Engineer: The target is a bacterial four helix bundle protein: MEKIQRFEQLIAWQKAHAFVLEIYRITRDFPREEMYGMTNQLRRAAVSAPANIAEGFKRRSPQEKARFYNIAQASLEEARYYLILAGDLEFVVVPQALTNLADEVARLLSGLVTSVNDSQ

The starting nanobody, numbered sequentially along its chain, is: QVQLQESGGGLVQAGGSLRLSCAASGRTDSIKSMAWFRQTPGKEREFVAAINLDDGYTLYADSVKGRLTISRGNAKNTVSLQMNVLKPDDTAVYYCAADDGPFFVLFEYWGQGTQVTVSS

Computed backbone of the complex, before any changes:
């Protein structure tokens, strides 16, 4: 039986990627004047989460792994803020499923960081 | 060392149900999480469901949400996967996995797999 060897096999990455896909779906209908504003910023923050998970996975040292996973955590929080803002500005009614998915990603990212620190 | 043994696989018609079981043996006192993965020939292993053995927190792949249920079994370090409303796409070898951490990050121990075949 093969052990996990690629970042796509990480459950945290899979859920973060799903979060990104949903962010792109809901932002499709944001006001066009936000294309270079909130739409761009929210998409960038969302993409940064799985991107930093992938980069951290390939780093050799626990310290470097933790650094990239911490960046992913911060990016997710930034995206959560933009979702709150988008809802408050009435750009979208934020689906509960999306909020739940963000919570799942947050838990899995905390687990990644803890697992790296515990490996030492 | 930990050994995992799956059971309960077999042939079932679409719309039917199966219950898979997995028991951990050996040095199991440190096992904190268990999971199910599945794999069809020529494809990557796919996460199905995971459970924290201490608090019962569960996580599911989107593709199986609502149809498959992971639960702790009656015996210590045993989990089951209740599979309802089965589809031909659910045909795969199902692997049990286990890990010392509760975080669903990496699974160190793997079973040999049990075949589930869903006929149309």
């Amino acid at each position: 039986m093969e052990k996990i060897q690629r970042f796509e096999q990480l459950i945290a990455w899979q859920k973060a990627h799903a979060f990104v896909l949903e962010i792109y779906r809901i932002t499709r209908d944001f006001p066009r004047e936000e294309m270079y504003g909130m739409t761009n910023q929210l998409r960038r923050a969302a993409v940064s989460a799985p991107a930093n998970i992938a980069e951290g996975f390939k780093r050799r040292s626990p310290q470097e792994k933790a650094r990239f996973y911490n960046i992913a955590q911060a990016s997710l929080e930034e995206a959560r803020y933009y979702l709150i803002l988008a809802g408050d500005l009435e750009f979208v009614v934020v689906p509960q499923a999306l909020t739940n998915l963000a919570d799942e990603v947050a838990r899995l990212l905390s687990g990644l960081v803890t697992s790296v620190n515990d490996s030492q | 060392q930990v050994q995992l043994q799956e059971s309960g696989g077999g042939l079932v018609q679409a719309g039917g149900s199966l219950r898979l079981s997995c028991a951990a043996s050996g040095r199991t006192d440190s096992i904190k999480s268990m999971a199910w993965f599945r794999q069809t020939p020529g494809k990557e292993r796919e996460f199905v469901a995971a459970i924290n053995l201490d608090d019962g927190y569960t996580l599911y792949a989107d593709s199986v949400k609502g149809r498959l249920t992971i639960s702790r079994g009656n015996a210590k370090n045993t989990v089951s996967l209740q599979m309802n409303v089965l589809k031909p796409d659910d045909t795969a070898v199902y692997y049990c996995a286990a890990d010392d951490g509760p975080f669903f990050v990496l699974f160190e121990y793997w079973g040999q797999g049990t075949q589930v075949t869903v006929s149309s």

Analyst: All structures and binding effects here are computational predictions, with no laboratory measurement behind them.

Engineer: If we introduce F103Y and E108D in CDR3, should we expect the binder to improve?

Analyst: Yes, a large improvement is expected, and this becomes the working design. Y103 keeps phenylalanine's packing against target G111 and T114, adds S115, and hydrogen bonds to D118 on the same helix. Binder E108 only grazes target K3, and D108 has no steady contact. The new hydroxyl is a plausible source of the gain, but this variant cannot separate the two substitutions.

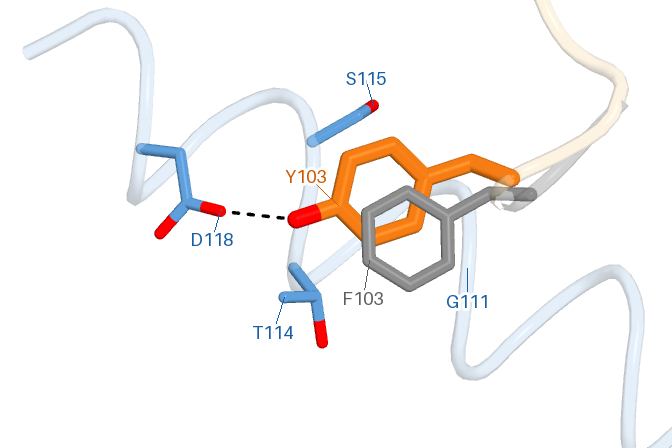
F103Y beside target G111, T114, S115 and D118, with the old side chain gray, the new one orange and target residues blue. Each close-up shows one of several predicted models, with close polar atoms joined by dashes; only those that persist from model to model count as bonds in the text.

Engineer: Does F104L, next along CDR3, make the binder stick better?

Analyst: No, predicted binding is far worse. Binder F104 rests against target L108, whereas leucine only brushes that residue and I11. The smaller side chain probably cannot cover this hydrophobic patch as the ring does.

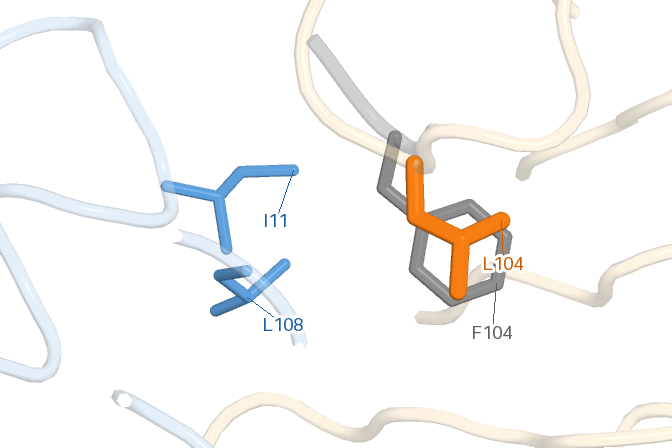
F104L beside target I11 and L108.

Engineer: Describe how the CDR2 variant D55E binds compared with the working design.

Analyst: It is predicted to bind about equally well, so D55 stays. Either acid forms a salt bridge with target R107, whose flexible side chain can presumably accommodate the extra methylene.

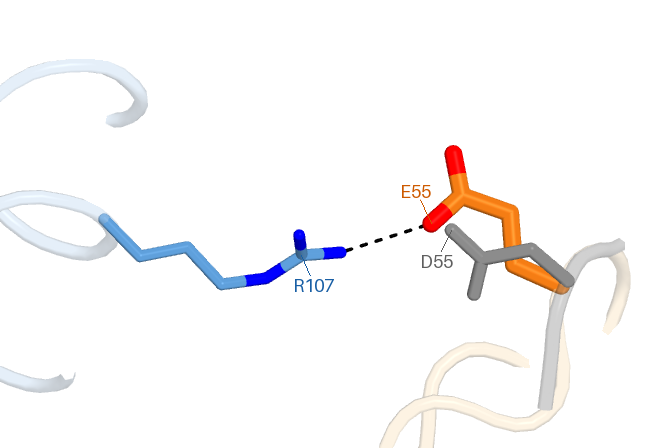
D55E beside target R107.

Engineer: Should we expect an improvement from Y103I?

Analyst: No, expect a steep decline. Isoleucine lacks the ring that lies along target G111, T114 and S115, and the hydroxyl that reaches D118. The variant has no reliable pose, so blaming those losses is an inference.

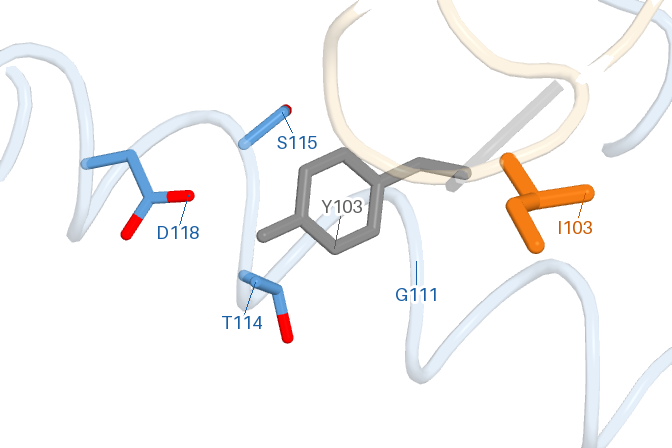
Y103I with target G111, T114, S115 and D118.

Engineer: Does Y57L in CDR2 strengthen binding?

Analyst: No, it makes predicted binding much worse. Binder Y57 lies against target R107, and a flat ring may suit arginine better than a branched aliphatic group does. Leucine's own contacts are unknown because the modelled complex is uncertain.

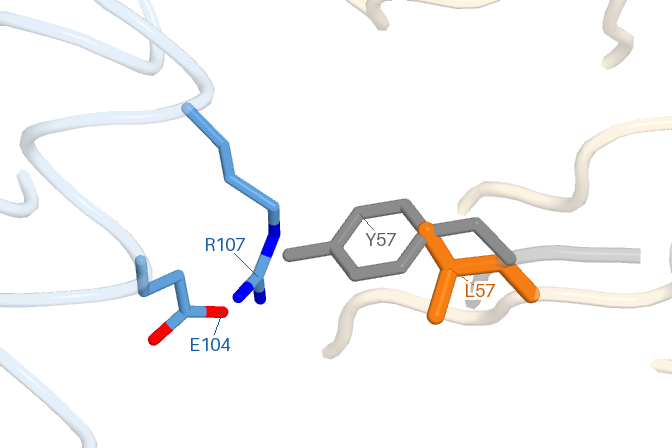
Y57L with target E104 and R107.

Engineer: How does the Y103L variant compare with the working design?

Analyst: It is predicted to bind far more weakly. Leucine still touches target G111 but loses T114, S115 and the hydrogen bond to D118. Hydrophobicity alone seems insufficient along this partly polar stretch of helix.

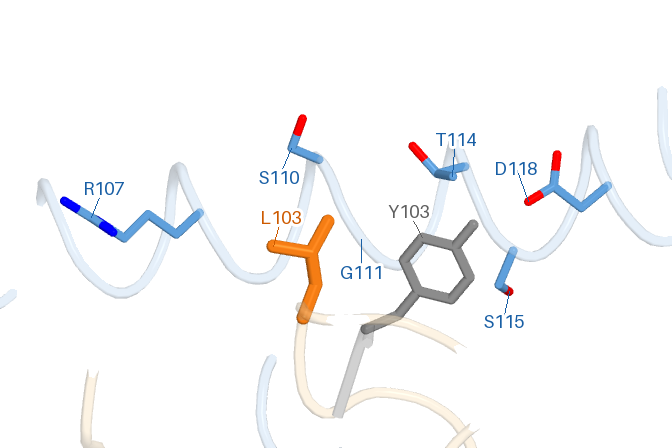
Y103L with target residues including G111, T114, S115 and D118.

Engineer: If we introduce L106Y in CDR3, should the binder improve?

Analyst: Yes, improvement is expected, and Y106 joins the working design. Both side chains pack against I4, in a loop near the target's N terminus. Tyrosine may cover it better, but the unchanged contact does not explain the gain.

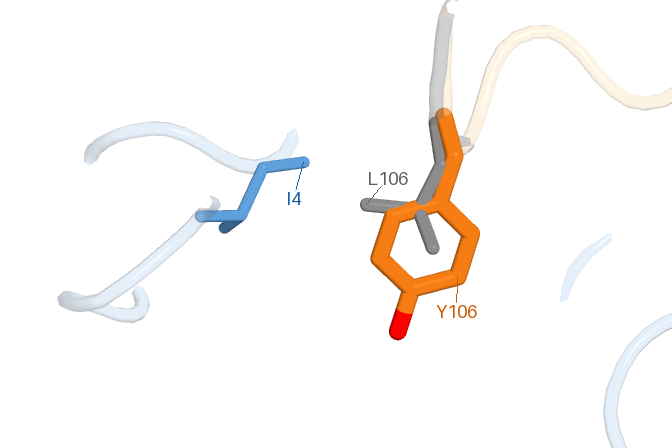
L106Y beside target I4.

Engineer: Does the neighbouring substitution V105L make the binder hold more tightly?

Analyst: No, computed binding is far worse. Valine sits against target L112, and leucine touches both L112 and G111. The longer side chain may crowd the helix, so an added contact need not mean a better fit.

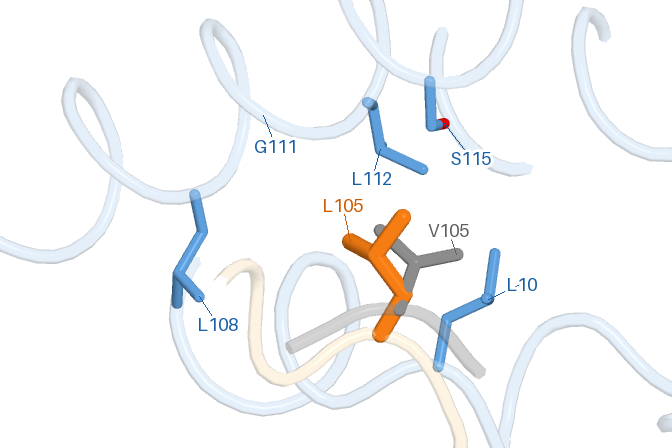
V105L among target L10, L108, G111, L112 and S115.

Engineer: Describe how a variant with both F104Y and D108E binds.

Analyst: It is predicted to bind much more weakly than the working design. Either ring at binder position 104 meets target L108, and either acid at binder position 108 now meets target M1, so the contacts offer no explanation. A hydroxyl could be costly in a hydrophobic patch, but neither substitution can be blamed alone.

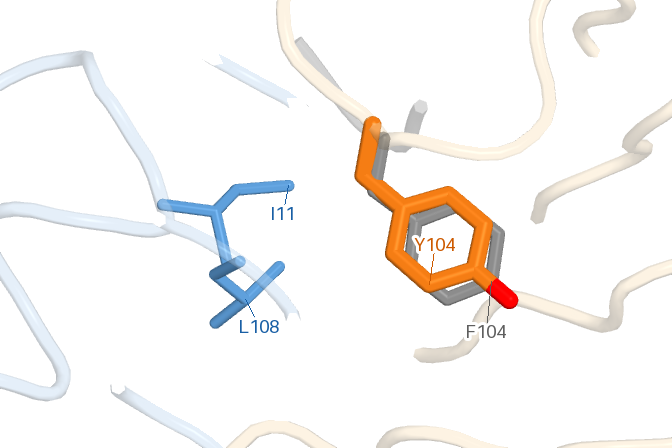
F104Y beside target I11 and L108.

Engineer: Should we expect Y57F together with Y103F to help?

Analyst: No, expect a large decline. Binder F57 keeps target R107 and adds E104. Binder F103 only skims target L108 and G111, giving up tyrosine's packing and its bond to D118. That fits a role for the Y103 hydroxyl, although both hydroxyls are removed at once.

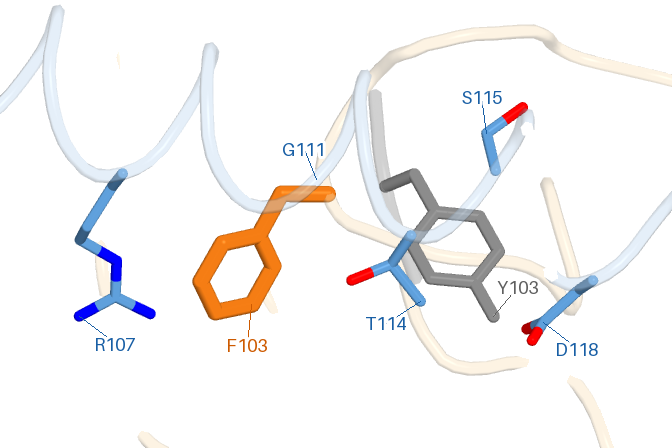
Y103F with target R107, G111, T114, S115 and D118.

Engineer: Does Y57W make the binder stick better?

Analyst: Yes, it improves predicted binding, and W57 enters the working design. Where tyrosine contacts target R107, tryptophan spans target E104, R107 and L108. Its broader ring system probably covers more of the helix, including the nonpolar stems of the charged residues.

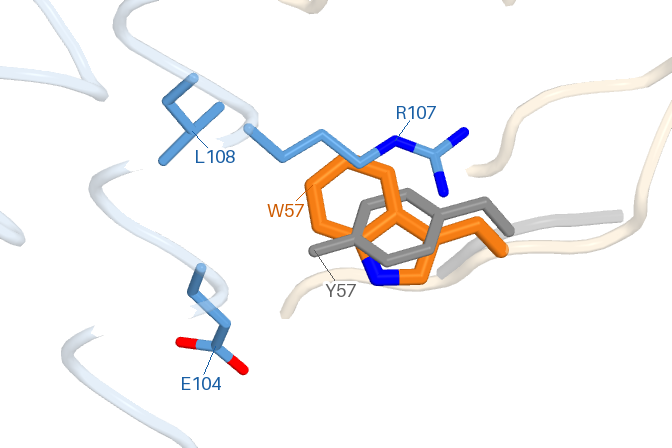
Y57W beside target E104, R107 and L108.

Engineer: How does F104V compare with that working design?

Analyst: It is expected to bind far more weakly, and no dependable pose emerges. Valine is probably too short to replace the ring against target L108, in keeping with the leucine result.

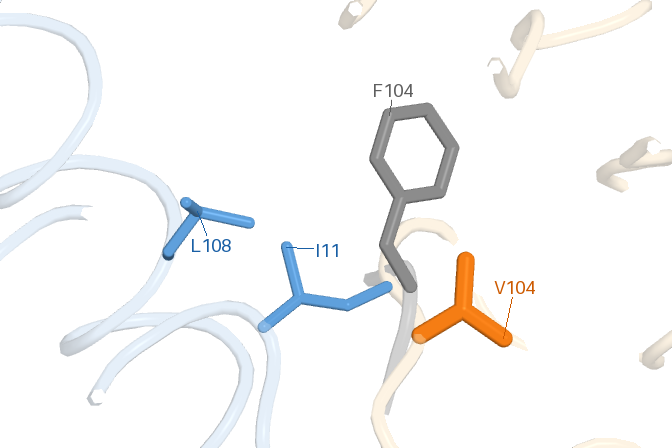
F104V laid onto the earlier design's pose, beside target I11 and L108.

Engineer: If we introduce W57F, should we expect a gain?

Analyst: No, expect a decline. Phenylalanine retains target R107 but loses E104 and L108, which suggests that the size of the ring matters.

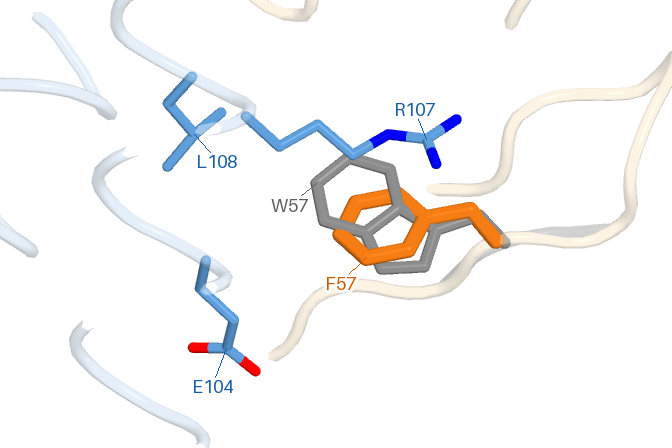
W57F beside target E104, R107 and L108.

Engineer: Does W57D tighten binding?

Analyst: No, predicted binding is far worse. Aspartate trades tryptophan's broad packing for a salt bridge with target R107. Meanwhile, binder D55 loses its own bridge to R107, and binder F104 loses target L108. The new acid may be competing for an arginine that already has a partner.

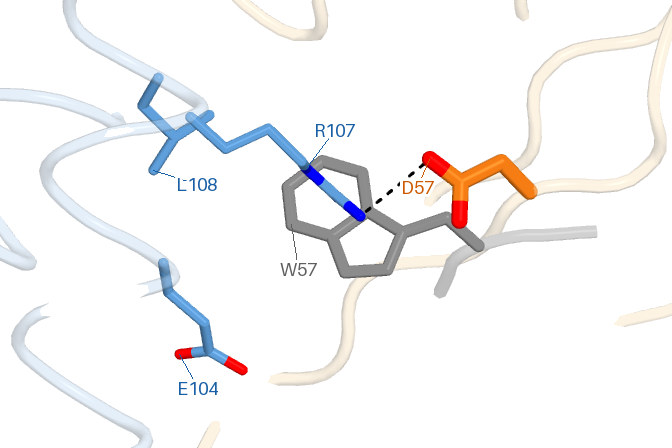
W57D beside target E104, R107 and L108.

Engineer: Describe how the Y106D variant binds.

Analyst: It is predicted to bind more tightly, and it becomes the working design. Aspartate keeps the packing against target I4 and adds a hydrogen bond to its backbone. Loops often leave backbone NH groups available, and a short carboxylate is a good acceptor, which may account for the gain.

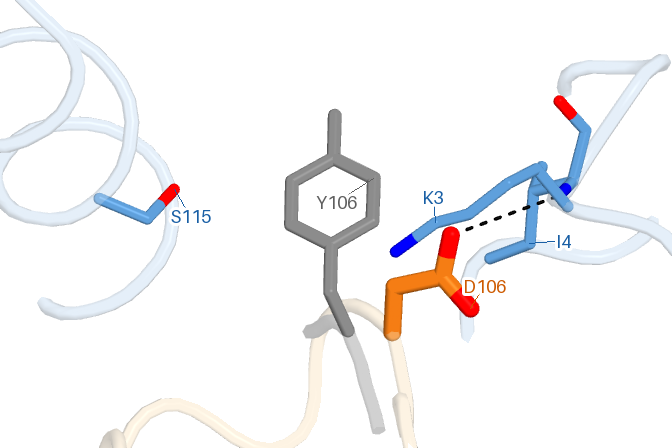
Y106D with target K3, I4 and S115.

Engineer: Should we expect W57E with F104V to improve the binder?

Analyst: No, expect a severe decline, with a pose too uncertain to assign contacts. Both rings that meet target L108 are removed. F104V is already strongly unfavorable alone, so the share due to W57E is unclear.

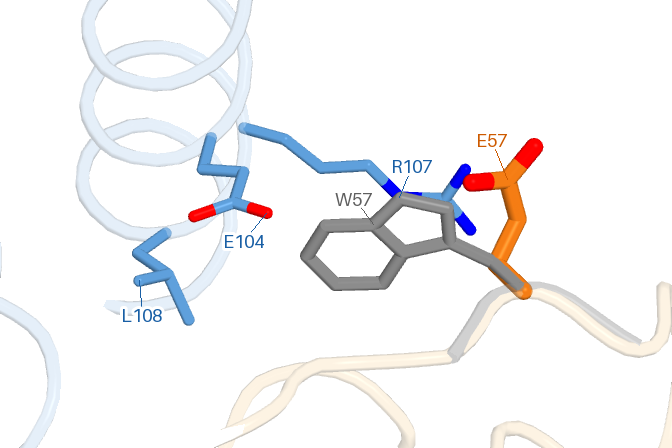
W57E laid onto the earlier design's pose, beside target E104, R107 and L108.

Engineer: Which design is best overall?

Analyst: The one carrying Y57W, F103Y, L106D and E108D, which has a confidently modelled interface and is predicted to bind far better than the start: QVQLQESGGGLVQAGGSLRLSCAASGRTDSIKSMAWFRQTPGKEREFVAAINLDDGWTLYADSVKGRLTISRGNAKNTVSLQMNVLKPDDTAVYYCAADDGPYFVDFDYWGQGTQVTVSS

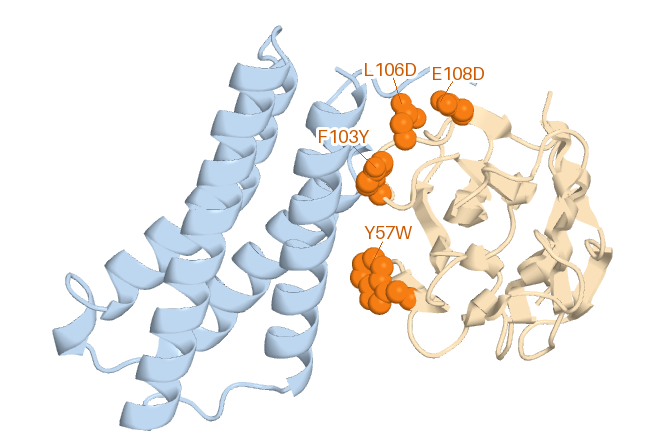
The whole final complex, with the target pale blue, the binder pale orange and side chains that differ from the start as orange spheres.

Engineer: What does this target want from a binder?

Analyst: The predictions favor three binder aromatics along the target's C-terminal helix: tryptophan at 57 across target E104, R107 and L108, phenylalanine at 104 on target L108, and tyrosine at 103 lying over target G111 and reaching D118. They also favor a compact valine at 105 against target L112, aspartate at 106 for the backbone of target I4, and either acid at 55 for target R107.

In the final model, binder D108 pairs with target K3. The framework adds salt bridges from E44, D62 and K65 to target R6, K15 and E104, respectively, and packs around target M1, I11 and K15, though no variant tests those framework positions.

The predictions disfavor aliphatic replacements for the three rings, a smaller side chain at 57 even when it gains a salt bridge, and leucine's extra bulk at 105. Removing the hydroxyl at binder position 103 or adding one at 104 also looks risky, although that evidence comes only from paired substitutions.